# Nanobody substitutions against a Bacilli recombinase family protein

The target was a recombinase family protein from Bacilli, possibly a single domain of it: MKIGYARVSTGLQNLDLQEDSLKSEGCQKIFTDKISGAKSKRPGLKNAIDFAREGGTIVVWQLDRLGRNMQDLITIVNLLNDRGISFYSIQENITMDKSSSTGQLMFHLFAAFAE

The starting binder was a 126-residue nanobody: QVQLVESGGGLVQAGGSLRLSCAASGRTISNFIVGWFRQAQGKEREFVATIFWKYDVTYYTNSVKGRFTISRDDATNTVYLQMNSLKPEDTAIYYCAARGGTRNFRSRYAGSYDYWGQGTQVTVSS

Predicted complex (target, then binder):
Amino acid sequence: MKIGYARVSTGLQNLDLQEDSLKSEGCQKIFTDKISGAKSKRPGLKNAIDFAREGGTIVVWQLDRLGRNMQDLITIVNLLNDRGISFYSIQENITMDKSSSTGQLMFHLFAAFAE
Amino acid sequence: QVQLVESGGGLVQAGGSLRLSCAASGRTISNFIVGWFRQAQGKEREFVATIFWKYDVTYYTNSVKGRFTISRDDATNTVYLQMNSLKPEDTAIYYCAARGGTRNFRSRYAGSYDYWGQGTQVTVSS
């Protein structure tokens, strides 16, 4: 099951584009955050993770919608991996899941770049 | 250097409630994973609940889901475990544990945690 996650800092135009892309990718439900600072809470992300459960896939339009920097991305990916949740970013065409050795390699490359 | 101190344990009747606290000192744990584990006499230490602090993402073992709630307070650098509808089977020493979030981890596995509290006894009488 594909669960979309969208994030915007301001304005609704970018949100429409993200939602259209996520729907085209097969996301049945989309969770959204509007956040304007590094310390802002992300209830949409929390809800997306809770809804996805083990075996689900979280889909974002672009990596920077998931994490605000490399350290943030690594933390979130580790959280997803711990929960058995797969990840896909449309624009970068990057997948993380347990069934793919390519996905495992991409996950390791992310971790290496953060260090 | 993180030091964890649990509190709030005690004796309670079945069906009652307790709230455990885990106060962290030494440094802010806003980027940590914090877990509660418990160990009943003569049994293995088992996972109870975890919270990924930064994102407020929680997970519970099945036997406590719907009865226990893990939460955080950023201002006091403290994690709570609200335990409702307590059963005699919940009797155990409850331990708070923490680790940083940037390494691979298994949040349900005690070996993934770097810091541990001393534990607080919870006893539920029938």

The site was largely helical. The binder's CDR2 lay against target Leu45, Ile49, Thr75, Ile76 and Leu79 and reached Asp72, while CDR3 hydrogen-bonded to target Asn78 and Asp82. Numbering runs sequentially along each chain, without an antibody scheme.

All structures were computed, and every change in binding reflects a prediction model's assessment of the interface, not a measurement. Each mutant was made from, and compared with, the best design so far, called the baseline.

## S107V

Once S107V was made, the binder was predicted to grip the target far more loosely than the baseline. Binder Ser107 in CDR3 had hydrogen-bonded to target Asp82 through both backbone and side chain. The mutant had no reliable pose, plausibly because valine offers the carboxylate no hydroxyl partner.

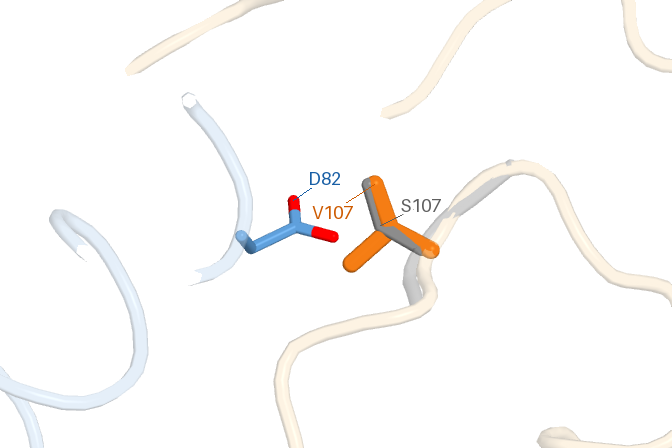
S107V laid onto the baseline pose beside target Asp82, with the old side chain gray, the new one orange and target residues blue. These views use one predicted model apiece and draw its polar contacts as dashes; a bond that most other predictions lack is treated as absent in the text.

## Y59F and S107G

Carrying Y59F and S107G, the binder formed a much weaker predicted interaction, with no dependable placement. Tyr59 in CDR2 had rested on target Arg83, and Ser107 had held Asp82. Both substitutions removed a hydroxyl, and either could have been responsible.

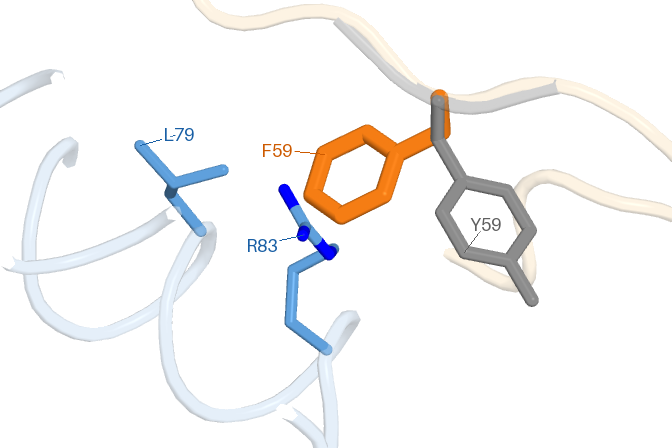
Y59F laid onto the baseline pose, with target Leu79 and Arg83.

## T102F and N104I

For the T102F and N104I mutant, predicted affinity fell sharply. In CDR3, binder Thr102 had made a backbone hydrogen bond to target Asn78, and Asn104 had leaned on target Phe107. These larger, greasier side chains left the pose uncertain, so their effects could not be separated.

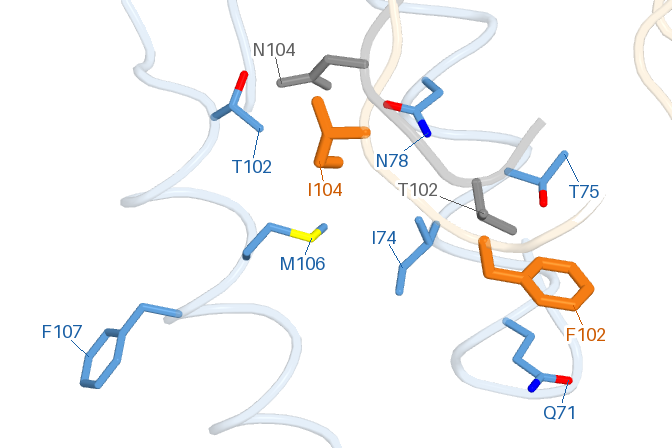
N104I and T102F, with target residues including Asn78, Met106 and Phe107.

## T102F and S107G

The computed consequence of T102F with S107G was greatly weakened binding. No convincing pose emerged. A bulky ring at binder position 102 may have disturbed the backbone bond to target Asn78, while glycine removed the hydroxyl that met Asp82.

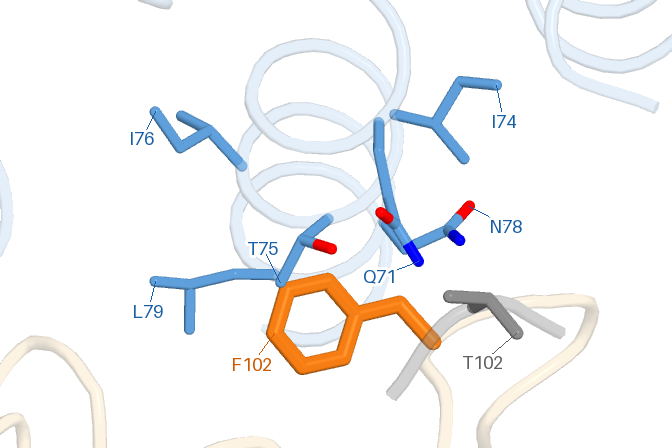
T102F laid onto the baseline pose, with target residues including Ile74, Thr75 and Asn78.

## F52W

With F52W, the binder was expected to hold the target about as tightly as the baseline. Phe52 in CDR2 had packed against target Leu79 and Asp82. Tryptophan extended this to Thr75 and Asn78, and binder Tyr55 gained contact with Leu79. A larger ring apparently fitted, but the added contact brought no clear benefit, and the starting design remained the baseline.

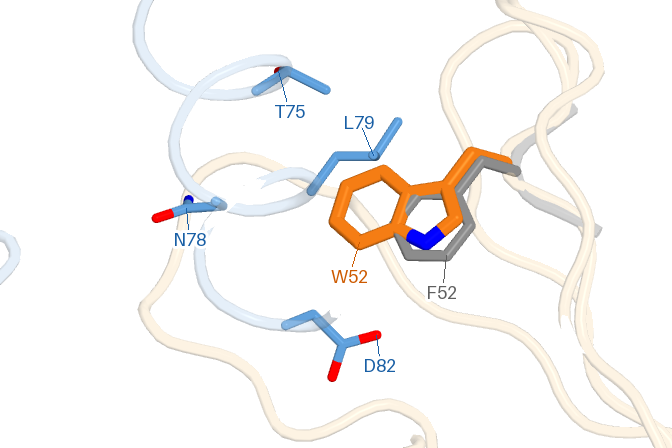
F52W, with target Thr75, Asn78, Leu79 and Asp82.

## F52K and Y55K

Bearing F52K and Y55K, the binder made a far weaker modelled interaction and could not be placed with confidence. Phe52 had covered target Leu79, while Tyr55, also in CDR2, had packed on Leu45, Thr75 and Ile76 and hydrogen-bonded to Asp72. Flexible, charged lysines were probably poor replacements for rings on this mostly nonpolar patch.

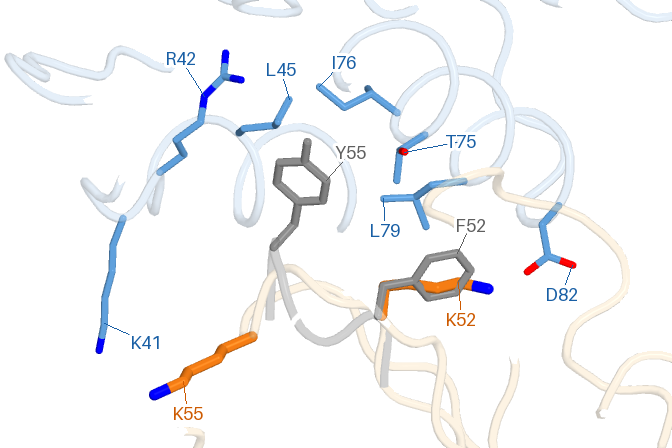
Y55K and F52K laid onto the baseline pose, with target residues including Leu45, Ile76 and Leu79.

## F52Y and N104I

For the F52Y and N104I mutant, predicted affinity rose. Tyr52 kept phenylalanine's contacts, reached target Thr75 and Asn78, and added hydrogen bonds to Asp82 and the backbone of Asn78 and Leu79. Ile104 exchanged asparagine's contact with target Phe107 for packing on target Val77, Thr102 and Met106. Nearby, binder Tyr59 shifted from target Arg83 to Asp82, and binder Phe105 gained a backbone bond to Asn78.

A hydroxyl among polar groups and a hydrophobe on a nonpolar patch could both have helped. The result also suggested that T102F had been the problem in the earlier pairing with N104I. This mutant became the baseline.

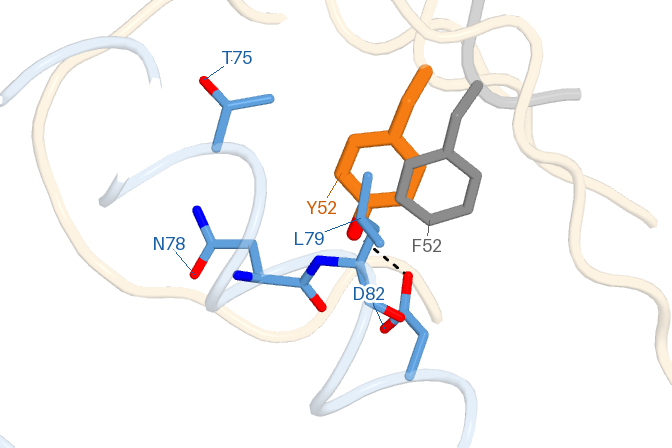
F52Y, with target Thr75, Asn78, Leu79 and Asp82.

## F105L and S107T

The predicted result of F105L with S107T was weakened binding. Leu105 in CDR3 kept the backbone bond to target Asn78 but lost phenylalanine's packing there. Thr107 still hydrogen-bonded to target Asp82 and now pressed against it, but serine's backbone bond was gone. Branching at 107 may fit poorly, as with valine, though this pair did not isolate it.

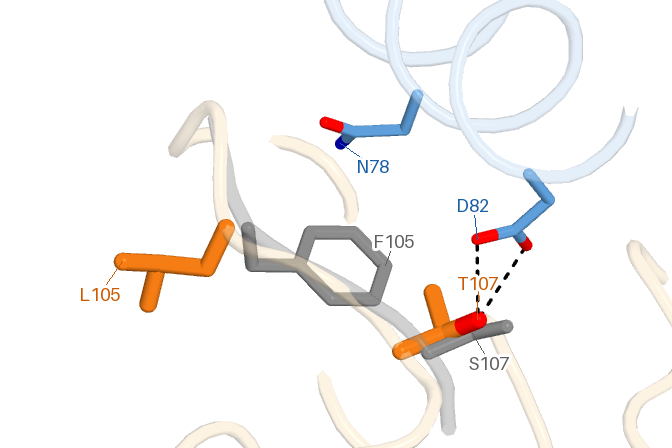
S107T and F105L, with target Asn78 and Asp82.

## S30W and I33A

Once S30W and I33A were made, the binder was predicted to grip more tightly than the baseline. Neither CDR1 position had touched the target consistently. Trp30 only grazed target Lys39 in a loop, and Ala33 made no lasting contact. So little contact did not explain the gain or show which substitution mattered. Both were carried forward.

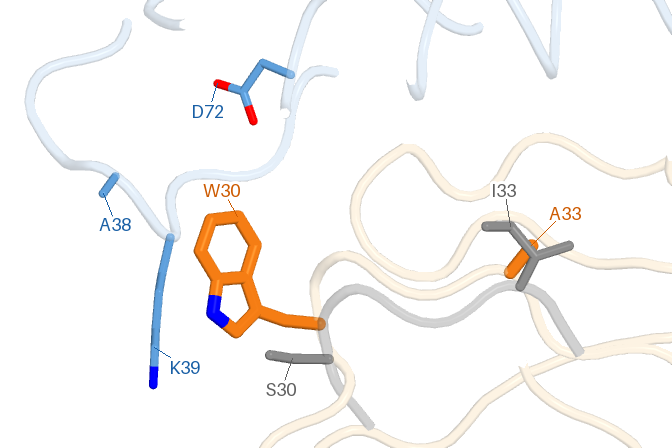
S30W and I33A, with target Ala38, Lys39 and Asp72.

## Y52H and I104N

Carrying Y52H and I104N, the binder formed a weaker computed interaction than the baseline. His52 touched target Thr75 and Leu79 but lacked tyrosine's hydrogen bonds to Asn78 and Asp82. Asn104 left the patch around target Val77 and Met106 and merely brushed Asn78 and Asn81. Either loss could have accounted for the decline.

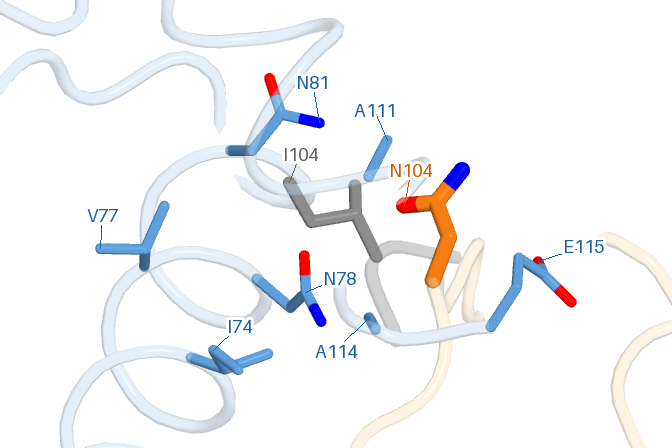
I104N, with target residues including Val77, Asn78 and Asn81.

## F105V

For the F105V mutant, predicted affinity rose, and it became the baseline. Val105 retained the backbone bond to target Asn78 while giving up the ring's packing on it. The contacts did not explain the improvement, but they showed that the ring was dispensable. That pointed toward S107T in the earlier F105L pair, although leucine and valine need not behave alike.

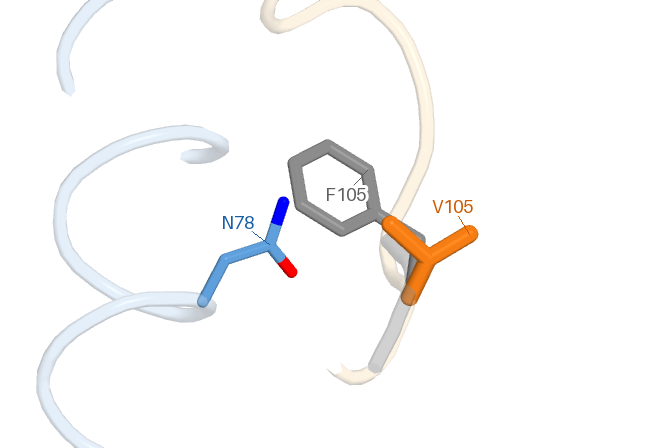
F105V beside target Asn78.

## N31M and Y52M

The modelled consequence of N31M with Y52M was much weaker binding, without a trustworthy pose. Asn31 in CDR1 had lain against target Gln71. Methionine at 52 could supply neither tyrosine's flat ring nor its bonds to target Asn78 and Asp82, a likely cost, though N31M may have contributed.

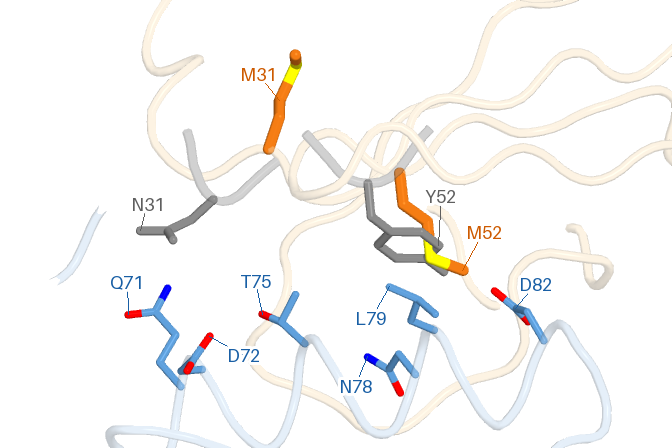
Y52M and N31M, with target residues including Gln71, Asn78 and Asp82.

## G100P

With G100P, the binder was expected to hold the target more loosely than the baseline. Neither glycine nor proline at this CDR3 position made steady contact, but the neighbours shifted. Binder Gly101 gained a backbone bond to target Asn78 as Val105 lost its own, and Ile104 came away from target Val77. Proline's restricted backbone probably reshaped the loop.

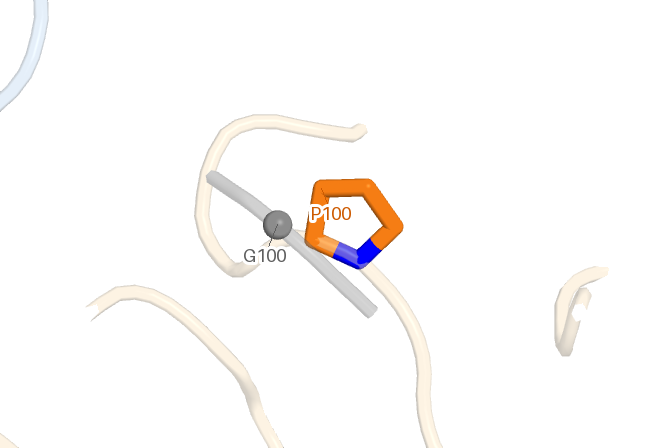
G100P, with no target residue close enough to be drawn.

## Y55D and V105S

Bearing Y55D and V105S, the binder made a far weaker predicted interaction and found no reliable pose. Tyr55 had spanned target Arg42, Leu45, Thr75, Ile76 and Leu79 and bonded to Asp72. Aspartate would put a short, charged group on that patch, near another acid. Val105 had bonded to target Asn78 through its backbone, which serine could in principle also do, so Y55D seemed the likelier cause.

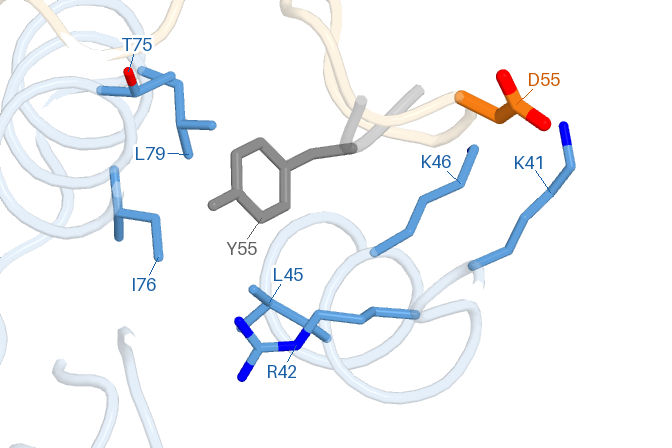
Y55D laid onto the baseline pose, with target residues including Arg42, Leu45 and Ile76.

## Y52R and R106Y

For the Y52R and R106Y mutant, computed affinity dropped steeply, and the pose was uncertain. Arg106 in CDR3 had only skimmed target Asn81 and Asp82, whereas Tyr52 had packed and bonded closely around Asn78, Leu79 and Asp82. Arginine at 52 might have paired with Asp82, but losing the ring probably mattered more. R106Y was not tested alone.

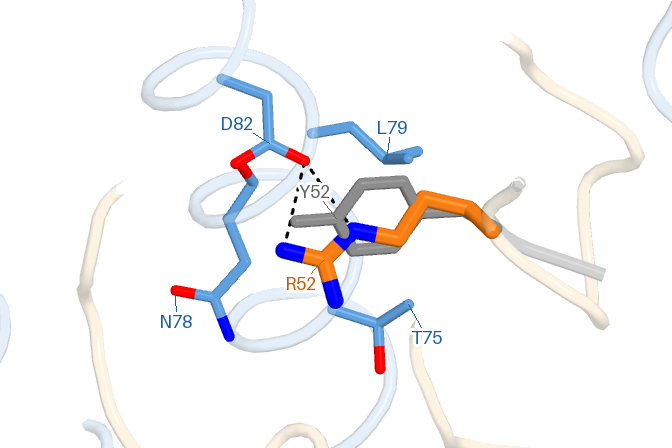
Y52R, with target Thr75, Asn78, Leu79 and Asp82.

## I104S

The predicted effect of I104S was weakened binding. Isoleucine had packed on target Val77, Thr102 and Met106, whereas serine made only glancing contact with target Asn78 and Thr102. Binder Val105 also lost its backbone bond to Asn78, and framework Asp74 lost a salt bridge to target Lys41. As a lone substitution, this supported a hydrophobic anchor at 104.

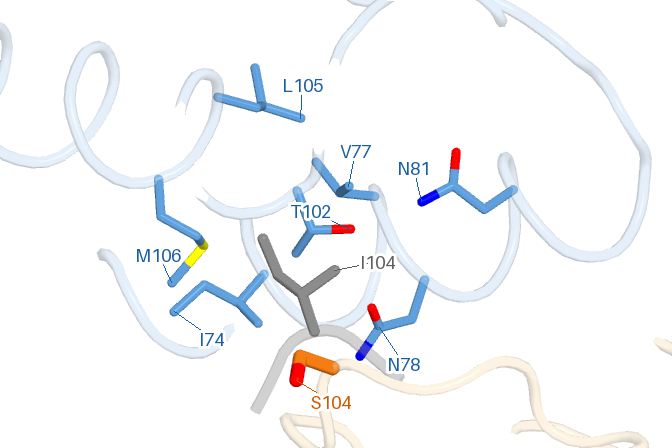
I104S, with target residues including Val77, Thr102 and Met106.

## Final design

The best design carried S30W, I33A, F52Y, N104I and F105V: QVQLVESGGGLVQAGGSLRLSCAASGRTIWNFAVGWFRQAQGKEREFVATIYWKYDVTYYTNSVKGRFTISRDDATNTVYLQMNSLKPEDTAIYYCAARGGTRIVRSRYAGSYDYWGQGTQVTVSS

It had a confidently modelled interface and was predicted to bind far better than the starting nanobody.

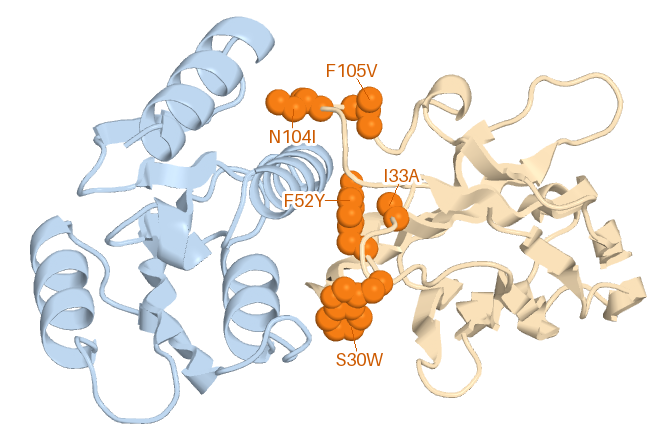
The final complex, with the target pale blue, the binder pale orange and side chains that differ from the start as orange spheres.

## What this target wants from a binder

The predictions favored aromatic rings in CDR2. Tyr52 combined packing on target Leu79 with hydrogen bonds to Asn78 and Asp82, and Tyr55 covered target Leu45, Thr75 and Ile76 while bonding to Asp72. Binder Lys54 formed a salt bridge with the same Asp72.

In CDR3, they favored hydrophobic Ile104 against target Val77 and Met106, compact Val105 with its backbone bonded to Asn78, and small, polar Ser107 at Asp82. Trp30 with Ala33 in CDR1 was also preferred, for unclear reasons.

They disfavored valine at binder position 107, serine at 104 and proline at 100. On evidence from paired substitutions only, they also argued against non-aromatic residues at 52, charges at 55, phenylalanine at 102, and glycine or threonine at 107.